# Side-chain requirements of an antibody Fv against a halobacterial DUF7344 protein

The surface that the binder covers on its target, a DUF7344 domain-containing protein from Halobacteria, comprises several helical segments and a loop near the C-terminus. It presents aliphatic side chains, histidines, charged residues and exposed backbone.

Target sequence: MMTHSLDACLRLVADQHRRRIIHHLRHEATGATTFDDLVEQIHRRASDSKNGPPQDRDKLAIQFHHTHLPKLADYGVVEFEHTTGTVRYHPDEQVEAVLDSLPGEVSLPNP

Starting Fv: VH: EVTLKESGPALVKPTQTLTLTCTFSGFSLSTAGDSVGWIRQPPGKALEWLANISWNDIKLYNPSLKNRLTISKDTSKNQVVLTMTNMDPVDTATYYCARFERNRFGVWGQGTMVTVSS VL: DIQMTQSPSSLSASVGDRVTITCLASEDIDGYLAWYQQKPGKAPKLLIYAASNLQSGVPSRFSGSGSGTDYTLTISSLQPEDFATYYCQQSWSAPLTFGGGTKVEIK

Modelled complex:
Amino acid sequence: MMTHSLDACLRLVADQHRRRIIHHLRHEATGATTFDDLVEQIHRRASDSKNGPPQDRDKLAIQFHHTHLPKLADYGVVEFEHTTGTVRYHPDEQVEAVLDSLPGEVSLPNP
Amino acid sequence: EVTLKESGPALVKPTQTLTLTCTFSGFSLSTAGDSVGWIRQPPGKALEWLANISWNDIKLYNPSLKNRLTISKDTSKNQVVLTMTNMDPVDTATYYCARFERNRFGVWGQGTMVTVSS
Amino acid sequence: DIQMTQSPSSLSASVGDRVTITCLASEDIDGYLAWYQQKPGKAPKLLIYAASNLQSGVPSRFSGSGSGTDYTLTISSLQPEDFATYYCQQSWSAPLTFGGGTKVEIK
Repeated sequence: MMTHSLDACLRLVADQHRRRIIHHLRHEATGATTFDDLVEQIHRRASDSKNGPPQDRDKLAIQFHHTHLPKLADYGVVEFEHTTGTVRYHPDEQVEAVLDSLPGEVSLPNP
Repeated sequence: EVTLKESGPALVKPTQTLTLTCTFSGFSLSTAGDSVGWIRQPPGKALEWLANISWNDIKLYNPSLKNRLTISKDTSKNQVVLTMTNMDPVDTATYYCARFERNRFGVWGQGTMVTVSS
Repeated sequence: DIQMTQSPSSLSASVGDRVTITCLASEDIDGYLAWYQQKPGKAPKLLIYAASNLQSGVPSRFSGSGSGTDYTLTISSLQPEDFATYYCQQSWSAPLTFGGGTKVEIK
């Protein structure tokens, strides 16, 4: 099993959407949800913000599918089953330690 | 049992630099997931966050303090040090250090009152 | 910066009353909200974290709720030791910010 560097961890969690995905998944009782539910939950929260512009759900889904879930999966913190649409969380000690020690949305130095 | 204690001068003259030390036990900043933060409270007023330093040496500062703050740690001594330059009477407050973990300040020191006066 | 607007700034209540304190964030903080209790001359004490989770050792009469920008602390049956000042605090974005406080006084 490959141990990721701190720099790799910081690059993973530097993105706001990846932090929100991890936050949502860590609080799911079963540690898993569907891709559609994940997008819907994060889209609903963004749409309820009184200070932000409405987010396009389809645009968010594209970003999750093409960028965020692949990066999370490559790191090993999620498993995405394309046939069922299941997104499963695999807690990583270093990722959670970094997130636990920082605010939810932090601009980290460029990885 | 987690404890934190602030130490430093009770009285500082305007323009001087304040140095505060937080000494803690029951956790370590070599342990993943922990940070220590500094918060101040002027008499009769609300709490104001100053700075955090994490176990992996990520430092966050309140930007309203215009680079007056420097935070550092000595992991072997279980200490965090806050330095605040160019003190002014409006900086008179009780200064707290607190353990920040899992996105909250779970344990606080008793605080130390710092008065800035001629 | 995320501004936390706490209301009311003070309230008077009797032992046994149900007390509700609200905290409004200027932006969505995604449940990254904590509630603290502070008595005169003492450090703040954590009551609620992640909007709704009760800190260990805190009585079950305290509860938190809310999402997005709107959050609430409820004391279901006020006790003599609950007369204090209460602060909300967001940990979503630096600078970490506190509400202005709600002083709960005996009626």

All structures here are computed, and each variant is judged by its predicted interface rather than by a measured affinity. Binder residues carry the prefix H: (heavy chain) or L: (light chain), and unprefixed residues belong to the target. Numbering is sequential along each chain and follows no antibody scheme.

## 1. L:A94V

The change L:A94V enlarges a CDR-L3 alanine that only grazes Pro103 and Glu105. The variant is predicted to bind the target about as well as the starting design. The valine brushes Pro103 and Val106, apparently too lightly for its extra carbons to matter, and is not kept.

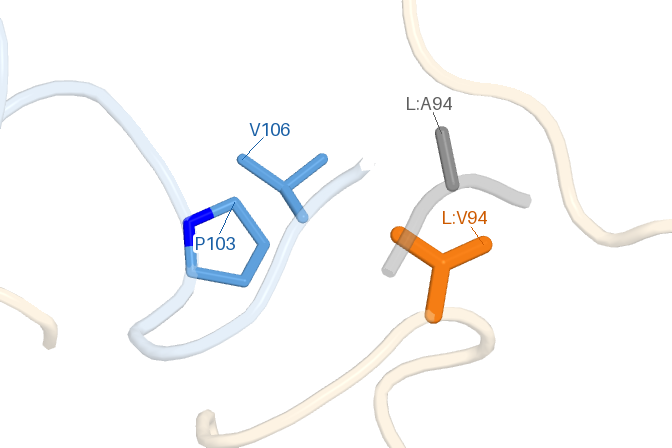
L:A94V beside Pro103 and Val106, with the old side chain in gray, the new one in orange and target residues in blue. These views use one predicted model apiece and draw its polar contacts as dashes; only those that persist from model to model count as bonds in the text.

## 2. L:S91G

In CDR-L3, L:S91G removes the side chain of a serine whose backbone hydrogen-bonds to that of Gly104. Against the target, this makes for an essentially unchanged binder in the prediction. Glycine keeps the bond, which needs no side chain. Elsewhere, H:Trp55 gains a hydrogen bond to the Ala97 backbone and L:Trp92 loses one to Glu105. The starting design stands.

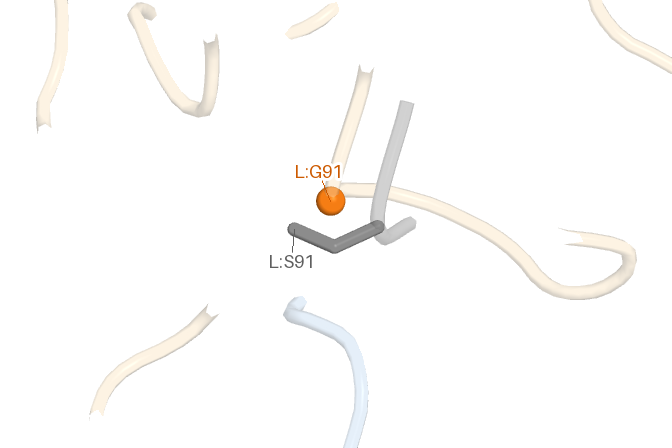
L:S91G, with no target residue near enough to be drawn.

## 3. H:N56F

H:N56F places an aromatic ring in CDR-H2, where asparagine rests against Leu6. Under this variant, interaction with the target is expected to be favoured. The phenylalanine lies against Leu10, Val98 and Leu102, an aliphatic patch that probably suits a nonpolar ring better than an amide. Nearby, H:Trp55 gains contact with Val98 and a hydrogen bond to the Ala97 backbone, and H:Ile58 reaches Pro109, although L:Trp92 loses a hydrogen bond to Glu105. The change is carried forward.

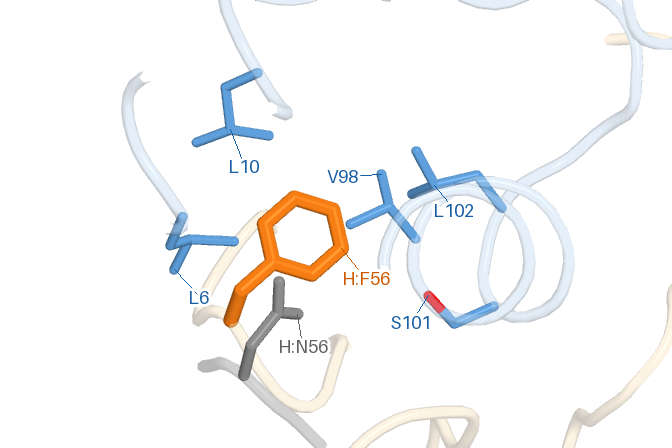
H:N56F among Leu6, Leu10, Val98 and Leu102.

## 4. H:F56G

H:F56G strips away the ring that touches Leu10, Val98 and Leu102. The variant is predicted to bind far worse than the best design so far. No reliable pose emerges, so its contacts are unknown. Glycine would presumably leave the hydrophobic patch uncovered and loosen the loop, and phenylalanine stays.

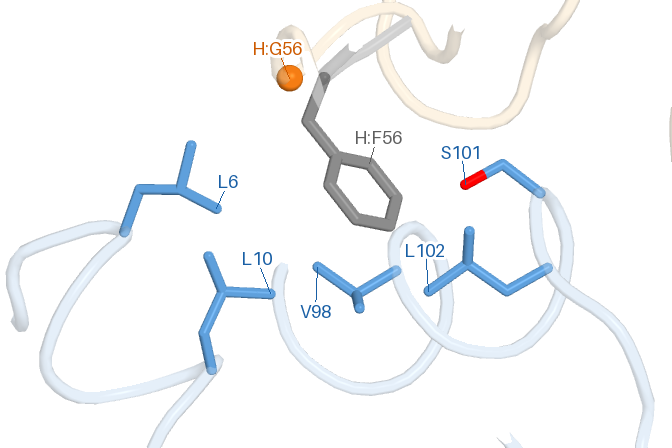
H:F56G with Leu6, Leu10, Val98 and Leu102.

## 5. L:W92L

L:W92L shrinks a CDR-L3 tryptophan that contacts Arg45, Gly104 and Glu105 and pairs its backbone with the latter two. Carrying this change, the binder is expected to attach with about equal firmness. Leucine preserves the packing and backbone bonds at Gly104 and Glu105, which suggests that these matter more than the large indole. The Arg45 contact disappears, as do the bonds from H:Asn103 to Asp100 and Leu102. Tryptophan is retained.

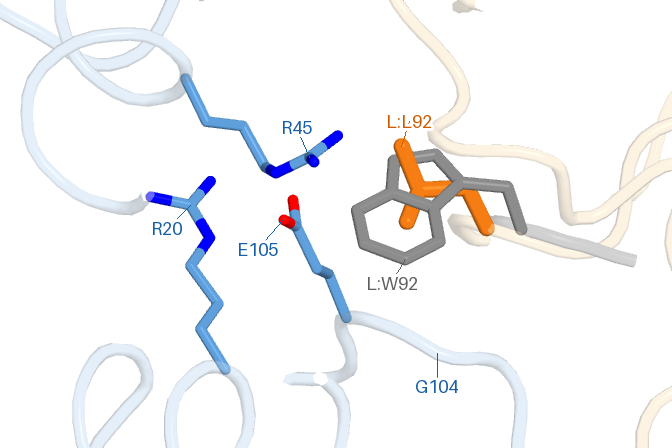
L:W92L with Arg20, Arg45, Gly104 and Glu105.

## 6. H:S35Y

In CDR-H1, H:S35Y replaces a serine that hydrogen-bonds to the Ser101 backbone. By prediction, the variant binds the target much less well. The complex cannot be modelled with confidence, but a tyrosine is plausibly too long for a space where a short hydroxyl side chain already reaches the target's main chain. The change is discarded.

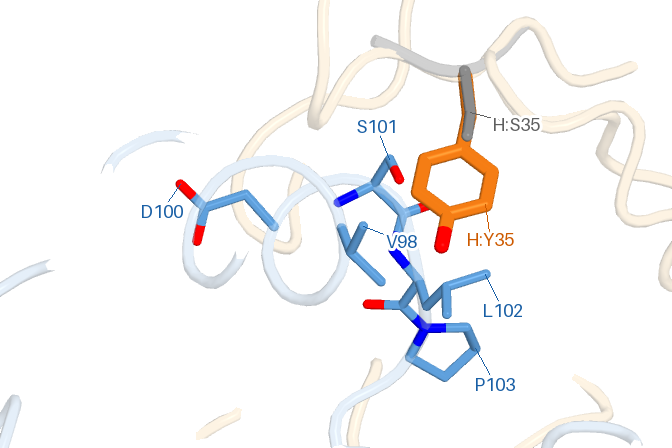
H:S35Y laid onto the earlier design's pose, near Asp100, Ser101, Leu102 and Pro103.

## 7. H:N103W

H:N103W enlarges a CDR-H3 asparagine that hydrogen-bonds to the backbone of Asp100 and Leu102. This makes for a binder of about the same computed strength. Tryptophan bonds to the backbone of Leu99 and Leu102 and leans on Asp100, so one set of interactions seems to replace another of similar worth. Asparagine remains.

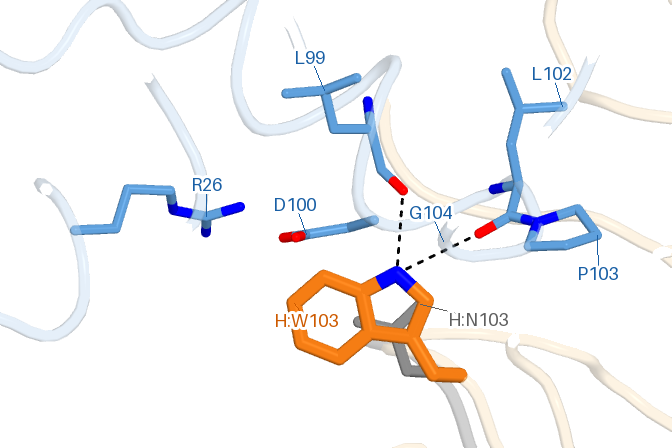
H:N103W with Arg26, Leu99, Asp100 and Leu102.

## 8. H:F100S

Also in CDR-H3, H:F100S substitutes a small polar residue for the ring lying against Ser101 and Leu102. Under this variant, interaction with the target is predicted to be strongly disfavoured. No dependable binding arrangement is found. Serine probably leaves a gap where the ring covers the end of the target's helix, and the change is dropped.

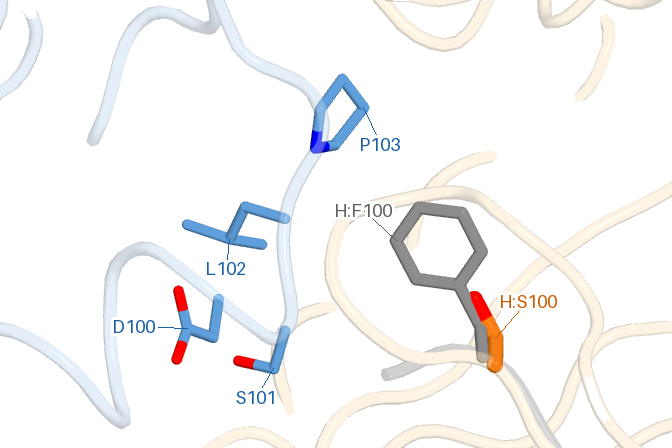
H:F100S superimposed on the earlier design's pose, with Asp100, Ser101, Leu102 and Pro103.

## 9. H:A32K

H:A32K introduces a long, charged side chain at a CDR-H1 alanine in marginal contact with Ala97. The variant is modelled as binding about as well as the best design so far. Lysine makes fuller contact with Ala97 but forms no salt bridge, and its charge may simply face solvent. It is not adopted.

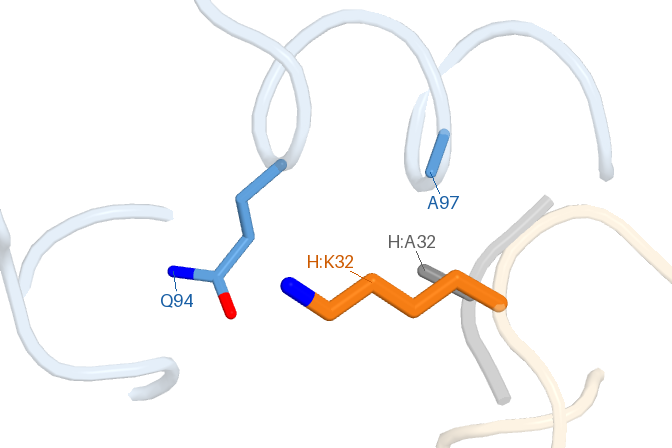
H:A32K beside Gln94 and Ala97.

## 10. H:F56Y

H:F56Y adds a hydroxyl to the CDR-H2 ring seated on Leu10, Val98 and Leu102. Carrying it, the binder is expected to attach less firmly. Tyrosine touches the same residues and hydrogen-bonds to the Val98 backbone, while L:Tyr32 gains contact with His27. However, H:Trp55 loses a hydrogen bond to Ser101, and H:Asn103 its backbone bond to Asp100. Burying a hydroxyl among aliphatic groups may cost more than the new bond repays, and phenylalanine is kept.

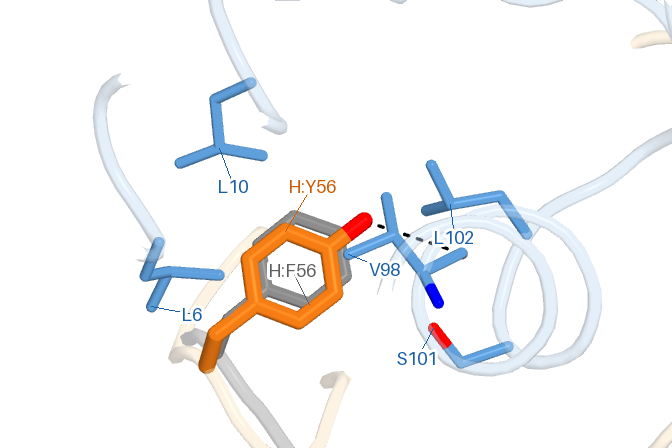
H:F56Y against Leu10, Val98, Ser101 and Leu102.

## 11. H:R102H

H:R102H exchanges a CDR-H3 arginine that rests on Asp100 and shares a backbone hydrogen bond with it. The variant binds the target about equally, according to the prediction. Histidine keeps both interactions and adds a hydrogen bond to Asp100, and L:Glu27 gains one to Asn51. The conserved backbone pairing may be what counts, since exposed polar bonds compete with water. Arginine stays.

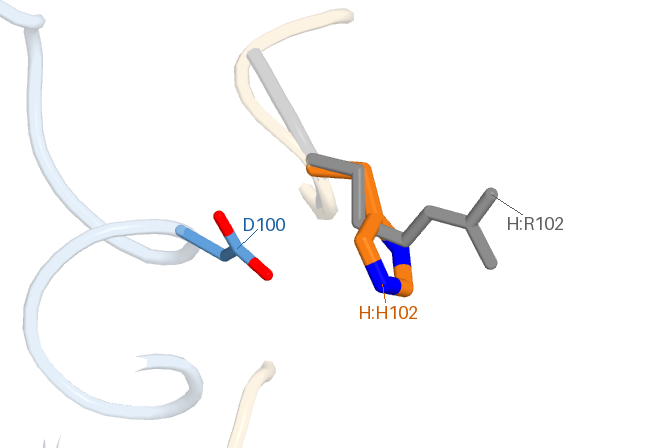
H:R102H next to Asp100.

## 12. L:D30W

In CDR-L1, L:D30W replaces an aspartate that lies against Arg45 and forms a salt bridge with it. Against the target, this makes for a better predicted binder. Tryptophan gives up that bridge but spans Arg20, His23, Ile42 and Arg45, and H:Asn103 gains a bond to the Leu99 backbone. An indole can stack with arginine and histidine and cover isoleucine, and this broader contact likely outweighs the ion pair. The variant, which also holds H:N56F, becomes the best design so far.

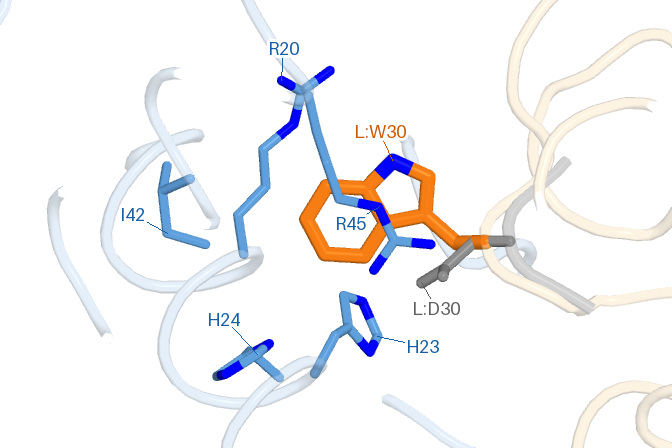
L:D30W among Arg20, His23, His24, Ile42 and Arg45.

## 13. H:G33I

H:G33I puts a branched side chain on a CDR-H1 glycine that skims Ala97, Asp100 and Ser101. Under this variant, interaction with the target is expected to be heavily disfavoured. Isoleucine settles against Ala97, while H:Trp55 loses its contacts with Ala97 and Val98, including the hydrogen bond to the Ala97 backbone. The added bulk appears to crowd the tryptophan off the helix, and glycine is retained.

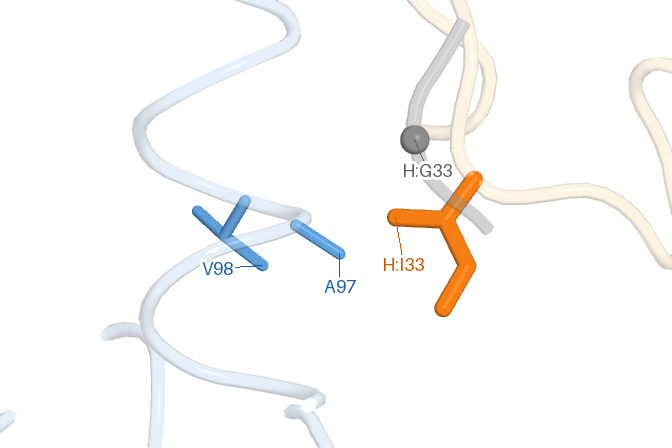
H:G33I beside Ala97 and Val98.

## 14. L:S91W

L:S91W installs an indole at the CDR-L3 serine whose backbone pairs with Gly104. The variant is predicted to bind the target far worse. The Gly104 bond survives, but the heavy-chain contacts shift. H:Asn52 and H:Phe100 reach Pro103, H:Asn103 trades a bond to Leu99 for one to Asp100, H:Trp55 loses its bond to Ala97, and H:Arg102 no longer rests on Asp100. These mixed changes do not explain so large an effect, although the tolerance of glycine here suggests that bulk is the problem. Serine remains.

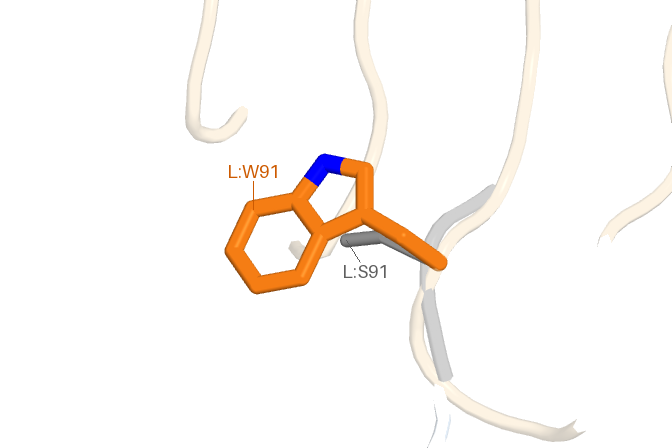
L:S91W, with no target residue close enough to appear.

## 15. L:Y32F

L:Y32F removes the hydroxyl from a CDR-L1 tyrosine that hydrogen-bonds to His23 and touches His23, His27 and Gly104. Carrying this change, the binder is predicted to attach more firmly. Phenylalanine stays against His23 and Gly104, without the hydrogen bond or the His27 contact, and L:Trp92 gains contact with Arg20. The contacts offer no clear cause, though the neighbouring rings may settle better without the hydroxyl. The change is kept.

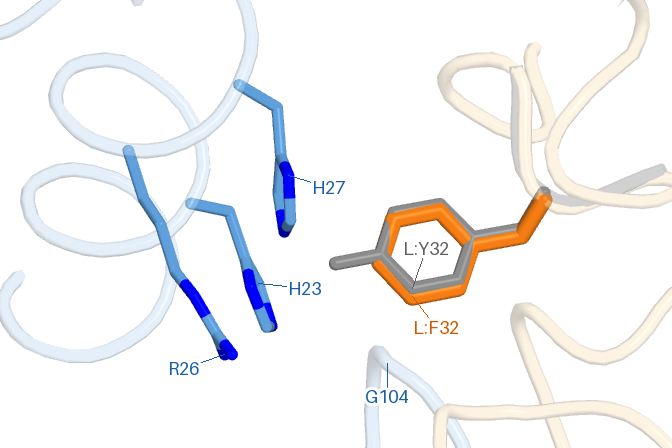
L:Y32F with His23, Arg26, His27 and Gly104.

## The resulting design and the target's preferences

The best design overall combines H:N56F, L:D30W and L:Y32F. It is predicted to bind far better than the starting Fv, and its interface is modelled with confidence.

Final Fv: VH: EVTLKESGPALVKPTQTLTLTCTFSGFSLSTAGDSVGWIRQPPGKALEWLANISWFDIKLYNPSLKNRLTISKDTSKNQVVLTMTNMDPVDTATYYCARFERNRFGVWGQGTMVTVSS VL: DIQMTQSPSSLSASVGDRVTITCLASEDIWGFLAWYQQKPGKAPKLLIYAASNLQSGVPSRFSGSGSGTDYTLTISSLQPEDFATYYCQQSWSAPLTFGGGTKVEIK

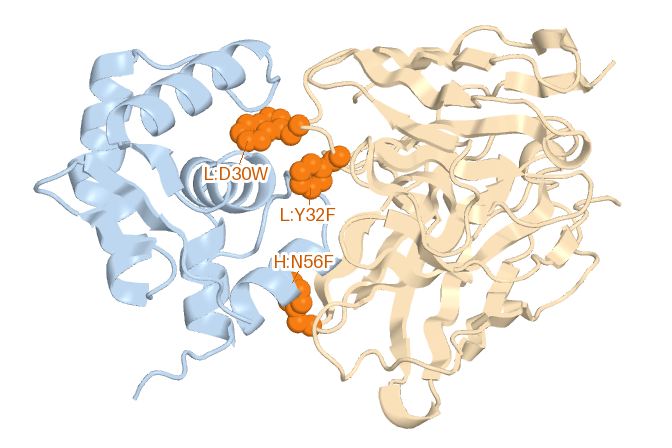
The whole final complex, with the target in pale blue, the binder in pale orange and the side chains that differ from the start as orange spheres.

The predictions favour aromatic cover on two patches of the target. On the aliphatic patch of Leu10, Val98 and Leu102, they prefer phenylalanine at H:56, flanked by H:Trp55 and H:Ile58, over asparagine, tyrosine or glycine. Around Arg20, His23, Ile42 and Arg45, they prefer tryptophan at L:30 and phenylalanine at L:32, even at the expense of a salt bridge or hydrogen bond.

The stretch from Leu99 to Glu105 is held largely through its backbone, by H:Ser35, H:Arg102, H:Asn103, L:Ser91 and L:Trp92, with a ring at H:100 that serine cannot replace. Positions H:102, H:103 and L:92 accept the substitutions tried without predicted gain, as do the lightly engaged H:32 and L:94. The predictions favour small residues at H:33, H:35 and L:91, and weigh most heavily against adding bulk there or removing the rings at H:56 and H:100.